A binder for a face made of β-strands and loops has two chemical jobs. It must bury what nonpolar surface is available, and it must offer partners to the charged and polar groups that it takes away from water. The face in question here belonged to a putative lipoprotein from Kurthia, possibly a single domain of it, and the binder was a nanobody. Every structure and binding outcome below was predicted by computer, and none was measured.

Target sequence: MKKIIAFILFSQLFLLTACENTTIFSGESKDWKNKYVSSDNDQSGDFDLVIMYIGKEPAPAKINYEYSLANKFNRKAENLELKDNKVQFEKVACDDCGITEDSTIPFGIQYNNKSEIIELEPK

Starting nanobody: QVQLVESGGGLVQAGGSLRLSCAASGSISSIGPTGWYRQAPGKQRELVAVILTSGSTLYADSVEGRSTISSDNAKNTVYLQLSSLKPEDTAVYYCNAQIVPVDSGGRIYDYWGQGTQVTVSS

This is the structural model for those sequences.
Amino acid sequence: MKKIIAFILFSQLFLLTACENTTIFSGESKDWKNKYVSSDNDQSGDFDLVIMYIGKEPAPAKINYEYSLANKFNRKAENLELKDNKVQFEKVACDDCGITEDSTIPFGIQYNNKSEIIELEPK
Amino acid sequence: QVQLVESGGGLVQAGGSLRLSCAASGSISSIGPTGWYRQAPGKQRELVAVILTSGSTLYADSVEGRSTISSDNAKNTVYLQLSSLKPEDTAVYYCNAQIVPVDSGGRIYDYWGQGTQVTVSS
Repeated sequence: MKKIIAFILFSQLFLLTACENTTIFSGESKDWKNKYVSSDNDQSGDFDLVIMYIGKEPAPAKINYEYSLANKFNRKAENLELKDNKVQFEKVACDDCGITEDSTIPFGIQYNNKSEIIELEPK
Repeated sequence: QVQLVESGGGLVQAGGSLRLSCAASGSISSIGPTGWYRQAPGKQRELVAVILTSGSTLYADSVEGRSTISSDNAKNTVYLQLSSLKPEDTAVYYCNAQIVPVDSGGRIYDYWGQGTQVTVSS
């Protein structure tokens, strides 16, 4: 009786354990290196995003960016300042930001009157 | 069965214009970013233009100011208008779209068309 009850509770604990899926996307151009990491489980999702300047010229003071994941998630920001040549977002909550390894993320950056598209591809 | 079909390619003189079309068909739940790539012989495929689900448009530097991407959502069709064409624009142009098929569990997949040839003569 006691061992059977403990086994049942263990089985229920395993069923309550969320499976975490992490997908990494990255892309690089002459001036930029970007990384998008999505993580989700049965209850929630989040993402990390790093936009890093790697160009030879002095880093731009401000950037704009925009990207989207199908019709589920769009993210845009303007006049962002770089710190240590980068813009970072960590563990941003997102109900529907999961993306499969079968897709890419078209990532637009505008800076110094230039624009670039960087394809972030799954690793 | 989701399909992308390109059309509108052909032979055109330098300085001319073409309008490429990409029609999406099949059991589609939603359509995300849709864009155009091109590949010239012996070169890597390169991104030309993308329209995001927000309606915002992104262009590669090589075609900025000479191209316009647009969509007709009622027809599930995306267009690329190319103008002031140069011999360097000669390539096979491919449509790409991020699509959520019906009954996919909400998963996003990249789809590609078969390509349409654009040839720009001097």

Residues are numbered sequentially along each chain, without an antibody numbering scheme. In the starting model, the nanobody's CDR1 and CDR2 lay against the target's strands and the loop around A70, CDR3 reached the loop around T100, and the framework touched I117 and E119. This nanobody served as the current lead until a design beat it.

In the V50I design, predicted recognition of the target was far poorer than in the current lead. V50, in CDR2, had rested against the target's P106, and with isoleucine there the model could not settle on a reliable complex. One added carbon is a small change, so the fit here may be tight.

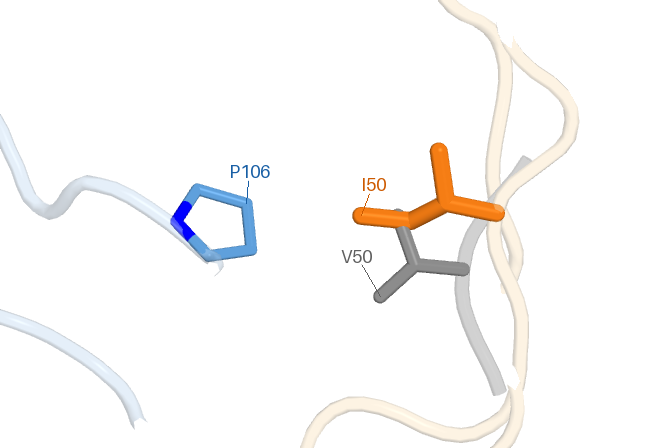
V50I beside the target's P106, with the old side chain in gray, the new one in orange and target residues in blue. Dashes in these pictures mark polar contacts in a single prediction; the discussion ignores those that don't recur across predictions.

Swapping in P33I+Y109L left the nanobody a much weaker predicted binder. P33, in CDR1, had nestled against the target's S68, A70 and P106, while Y109, in CDR3, only grazed the target's D102. No dependable arrangement emerged. The proline had more contact to lose, but the pair could not show which edit was responsible.

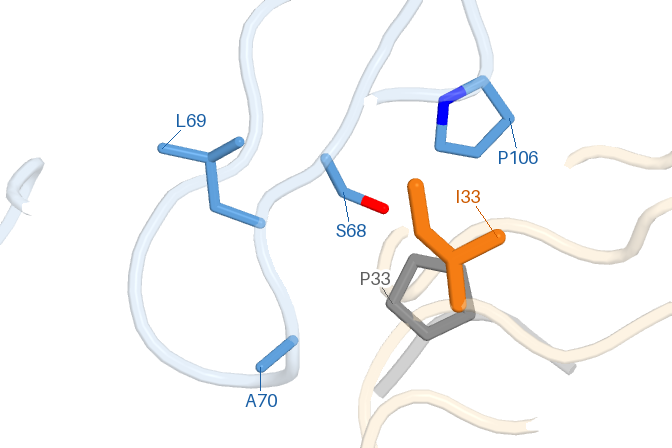
P33I laid onto the earlier design's pose, near target residues S68, L69, A70 and P106.

Relative to the current lead, I108V seemed to leave predicted complex formation about unchanged. In CDR3, I108 had leaned on the target's L69 and A70 and made a backbone hydrogen bond to its T100. The shorter valine kept only the A70 contact, which suggested that the others were dispensable. The edit was not kept.

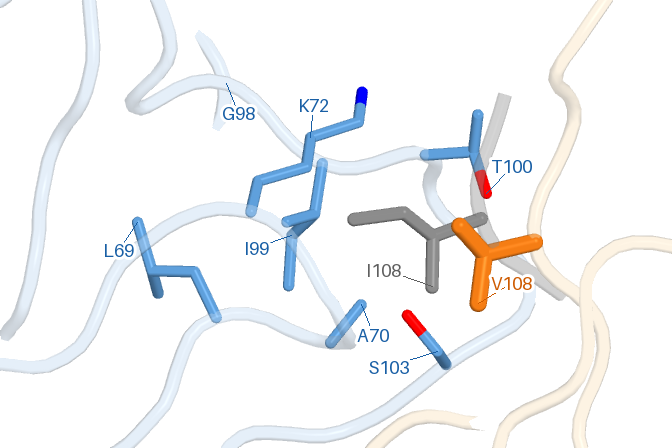
I108V with target residues L69, A70 and T100.

Versus the current lead, P33L+L52S was predicted to bind far worse. Besides replacing the proline, it removed a CDR2 leucine that had covered the target's E66 and Y67. Serine offers little nonpolar surface for that job, but with no trustworthy model of the complex, either edit could have done the damage.

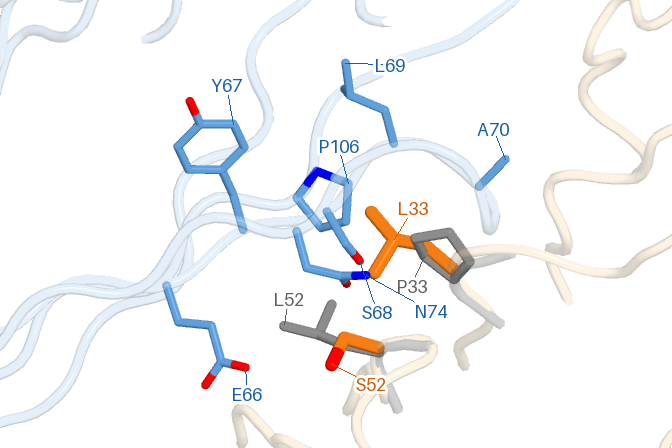
P33L+L52S laid onto the earlier design's pose, near target residues E66, Y67, S68, A70 and P106.

With Y109H, modelled recognition was about equal to that of the current lead. Histidine formed a hydrogen bond to the target's D102, which tyrosine had scarcely reached. Meanwhile the nanobody's P33 lost touch with target S68, and its Q98 and D110 lost hydrogen bonds to the backbone of target A70 and T104, respectively. Gain and losses may have cancelled, and the lead stood.

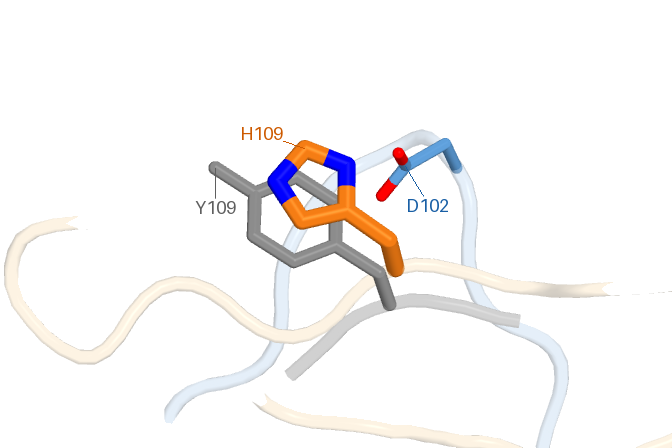
Y109H beside the target's D102.

Introducing Q98K made the nanobody a much stronger predicted binder. This CDR3 glutamine had hydrogen-bonded to the target's backbone at A70 and T104. Lysine still bonded to T104 and added a salt bridge with the target's E119, while the nanobody's D110 switched its hydrogen bond from T104 to S103. A flexible, positively charged side chain plausibly suited this acidic neighborhood. The Q98K design became the current lead.

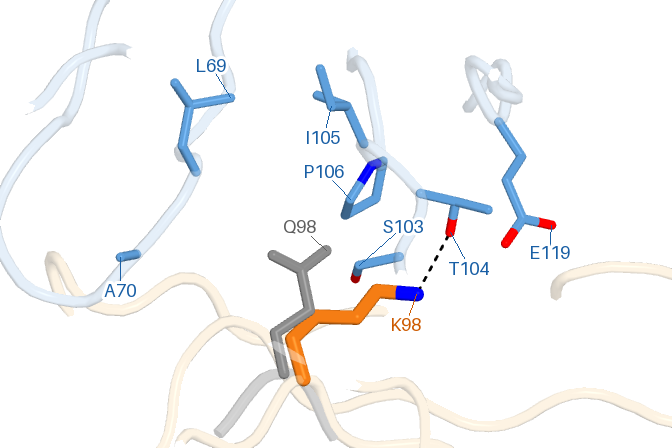
Q98K with target residues A70, S103, T104 and E119.

Against that lead, Y59F+K98Y appeared to strongly disfavor complex formation in the prediction. Y59, in CDR2, had only brushed the target's S115 and I117, whereas K98 had engaged T104 and E119. No convincing complex was found. Trading the charged amine for a bulky neutral ring was the likelier cause, though neither edit was tested alone.

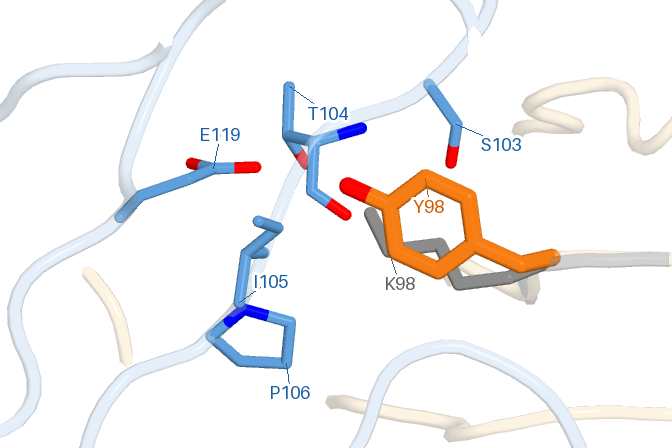
K98Y laid onto the earlier design's pose, near target residues T104 and E119.

P33E was predicted to bind worse than the current lead. Glutamate preserved the proline's contacts with target S68 and P106, and added packing and a hydrogen bond at A70, on that residue's backbone. Elsewhere, the nanobody's K98 settled against target T104, but its T53 and D110 lost hydrogen bonds to target N74 and S103. The larger side chain may have nudged its neighbors, and its negative charge was perhaps unwelcome on an acidic face.

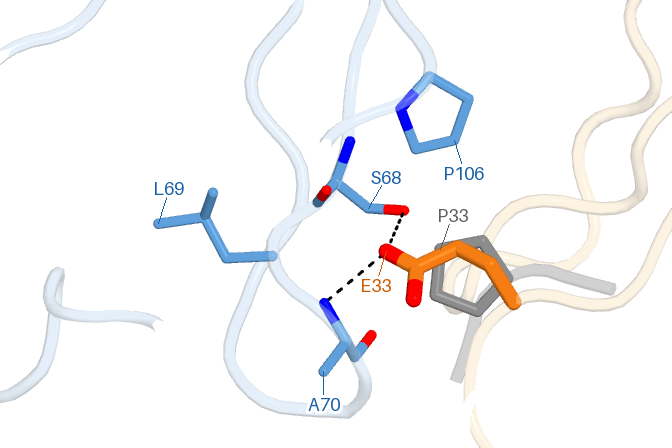
P33E with target residues S68, A70 and P106.

For K98R+I108F, predicted recognition fell far below that of the current lead. Arginine kept the positive charge but made neither of lysine's bonds to target T104 and E119. Phenylalanine lay against target A70, N71 and G98, where isoleucine had met A70 and S103. CDR2 gained some packing, but the nanobody's Y109 and D110 lost their hold on target D102 and S103. Either enlargement could have displaced CDR3.

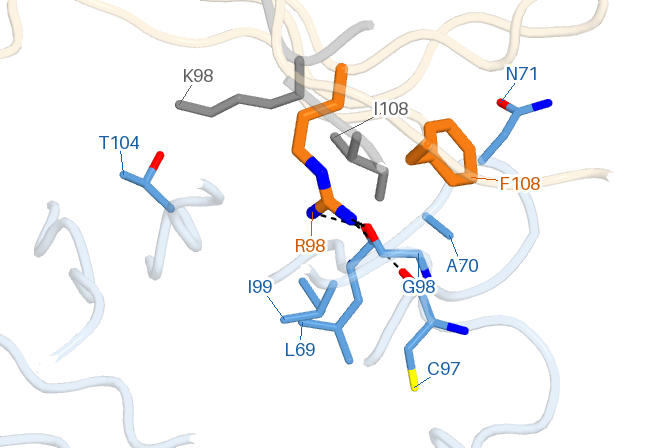
K98R+I108F with target residues A70, N71, G98 and T104.

Swapping in P33Y left the nanobody a much weaker binder in the model. Where proline had touched target S68 and P106, tyrosine touched A70 and P106 and hydrogen-bonded to T104. The nanobody's K98 lost its own bond to T104, L52 shifted from target Y67 to S68, and Y109 left target D102. The ring seemed to win its contacts by crowding out existing ones.

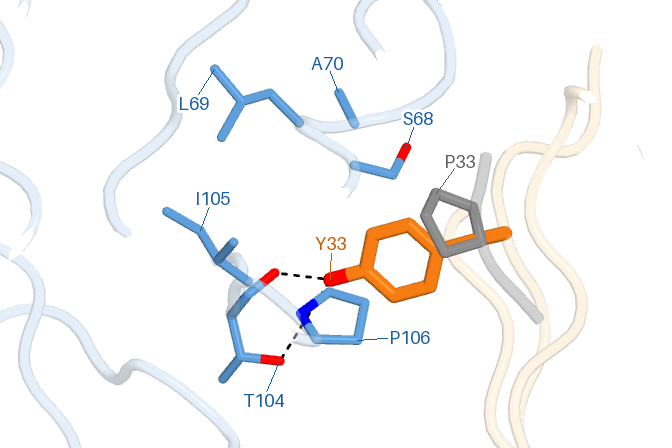
P33Y with target residues S68, A70, T104 and P106.

Relative to the current lead, L52I+S54I was predicted to make complex formation much less favorable. In CDR2, L52 had lain on the target's E66 and Y67, and S54 had hydrogen-bonded to E66. The new design had no credible binding geometry. Isoleucine branches closer to the backbone than leucine and lacks serine's hydroxyl, so both edits were plausible culprits.

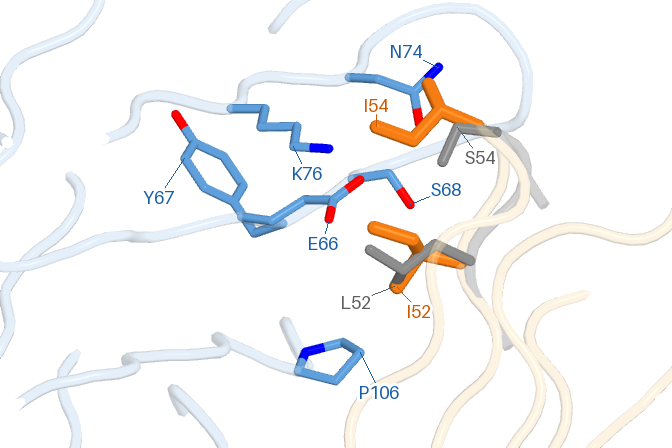
L52I+S54I laid onto the earlier design's pose, near target residues E66 and Y67.

P33R was expected to bind far worse than the current lead. With a long arginine replacing the compact ring against target S68 and P106, the model found no placement it could trust. Since both charges and an aromatic ring had each fared poorly here, size or the loss of proline's backbone rigidity looked a better explanation than charge.

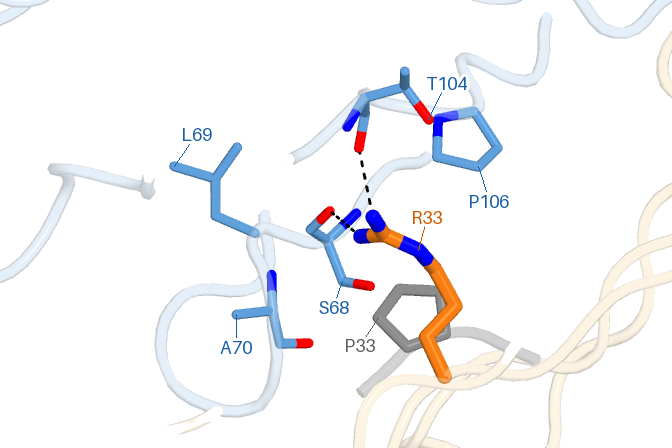
P33R with target residues S68, A70, T104 and P106.

In the T53I+Y109N design, predicted recognition improved over the current lead. T53, in CDR2, had touched target N71 and hydrogen-bonded to N74 and the backbone of A70. Isoleucine instead packed against S68, K72, F73 and N74, and its backbone hydrogen-bonded to S68. Asparagine at 109 only skimmed target D102 and S103, where tyrosine had rested on D102. Broader packing at 53 was a reasonable explanation, but the edits were not separated. Both joined Q98K in the new lead.

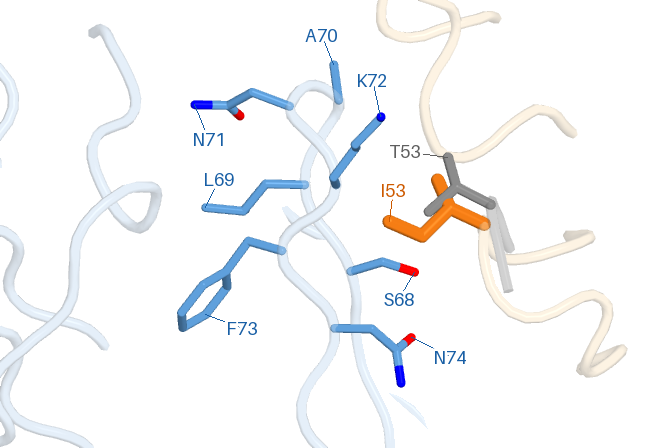
T53I with target residues S68, N71, K72, F73 and N74.

Adding V50W made the nanobody a far weaker predicted binder. Tryptophan sat on the target's P106, as valine had. The nanobody's L52 and I53 picked up contacts with target P106 and N71, while its P33 and I108 lost those with L69 and I99. These modest shifts did not explain so large a drop, although the result matched V50I in suggesting little spare room.

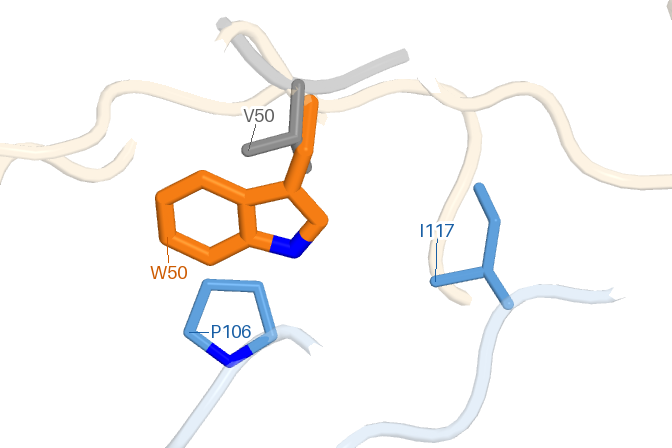
V50W with target residues P106 and I117.

On this lead, I108V seemed to leave predicted complex formation essentially unaffected. Valine kept the contact with target A70 but gave up isoleucine's packing on I99 and its backbone hydrogen bond to T100. As before, the trim was tolerated without benefit, and isoleucine stayed.

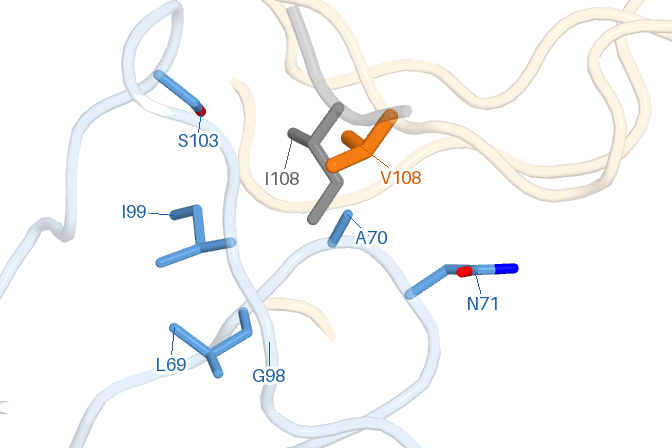
I108V with target residues A70 and I99.

The best design overall was T53I+Q98K+Y109N, which had a confidently modelled interface and was predicted to bind far better than the start.

Final nanobody: QVQLVESGGGLVQAGGSLRLSCAASGSISSIGPTGWYRQAPGKQRELVAVILISGSTLYADSVEGRSTISSDNAKNTVYLQLSSLKPEDTAVYYCNAKIVPVDSGGRINDYWGQGTQVTVSS

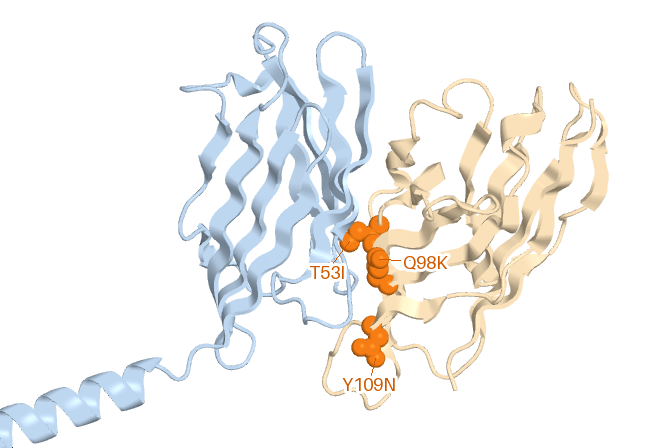
The final complex, with the target in pale blue, the nanobody in pale orange and the side chains that differ from the start as orange spheres.

The predictions favor a binder with compact side chains over the target's P106: proline at 33 and valine at 50. They also favor lysine at 98, the only edit that helped by itself. It still hydrogen-bonded to target T104 in the final model, although its salt bridge with E119 was absent there. Isoleucine at 53 suited the target's stretch from S68 to N74, with the credit shared by asparagine at 109.

Around these, the modelled interface relied on leucines at 47, 52 and 58 to cover the target's strands, and on hydroxyls from S54, S56 and Y37 to meet its E66 and E119. The nanobody's R107 and D110 held the target's loop from T100 to S103. Position 108 accepted either isoleucine or valine against target A70.

The clearest thing to avoid is added bulk at 33 or 50, even when it brings new contacts. Replacing K98, L52 or S54, or putting phenylalanine at 108, also looked risky, though those edits were only seen in pairs.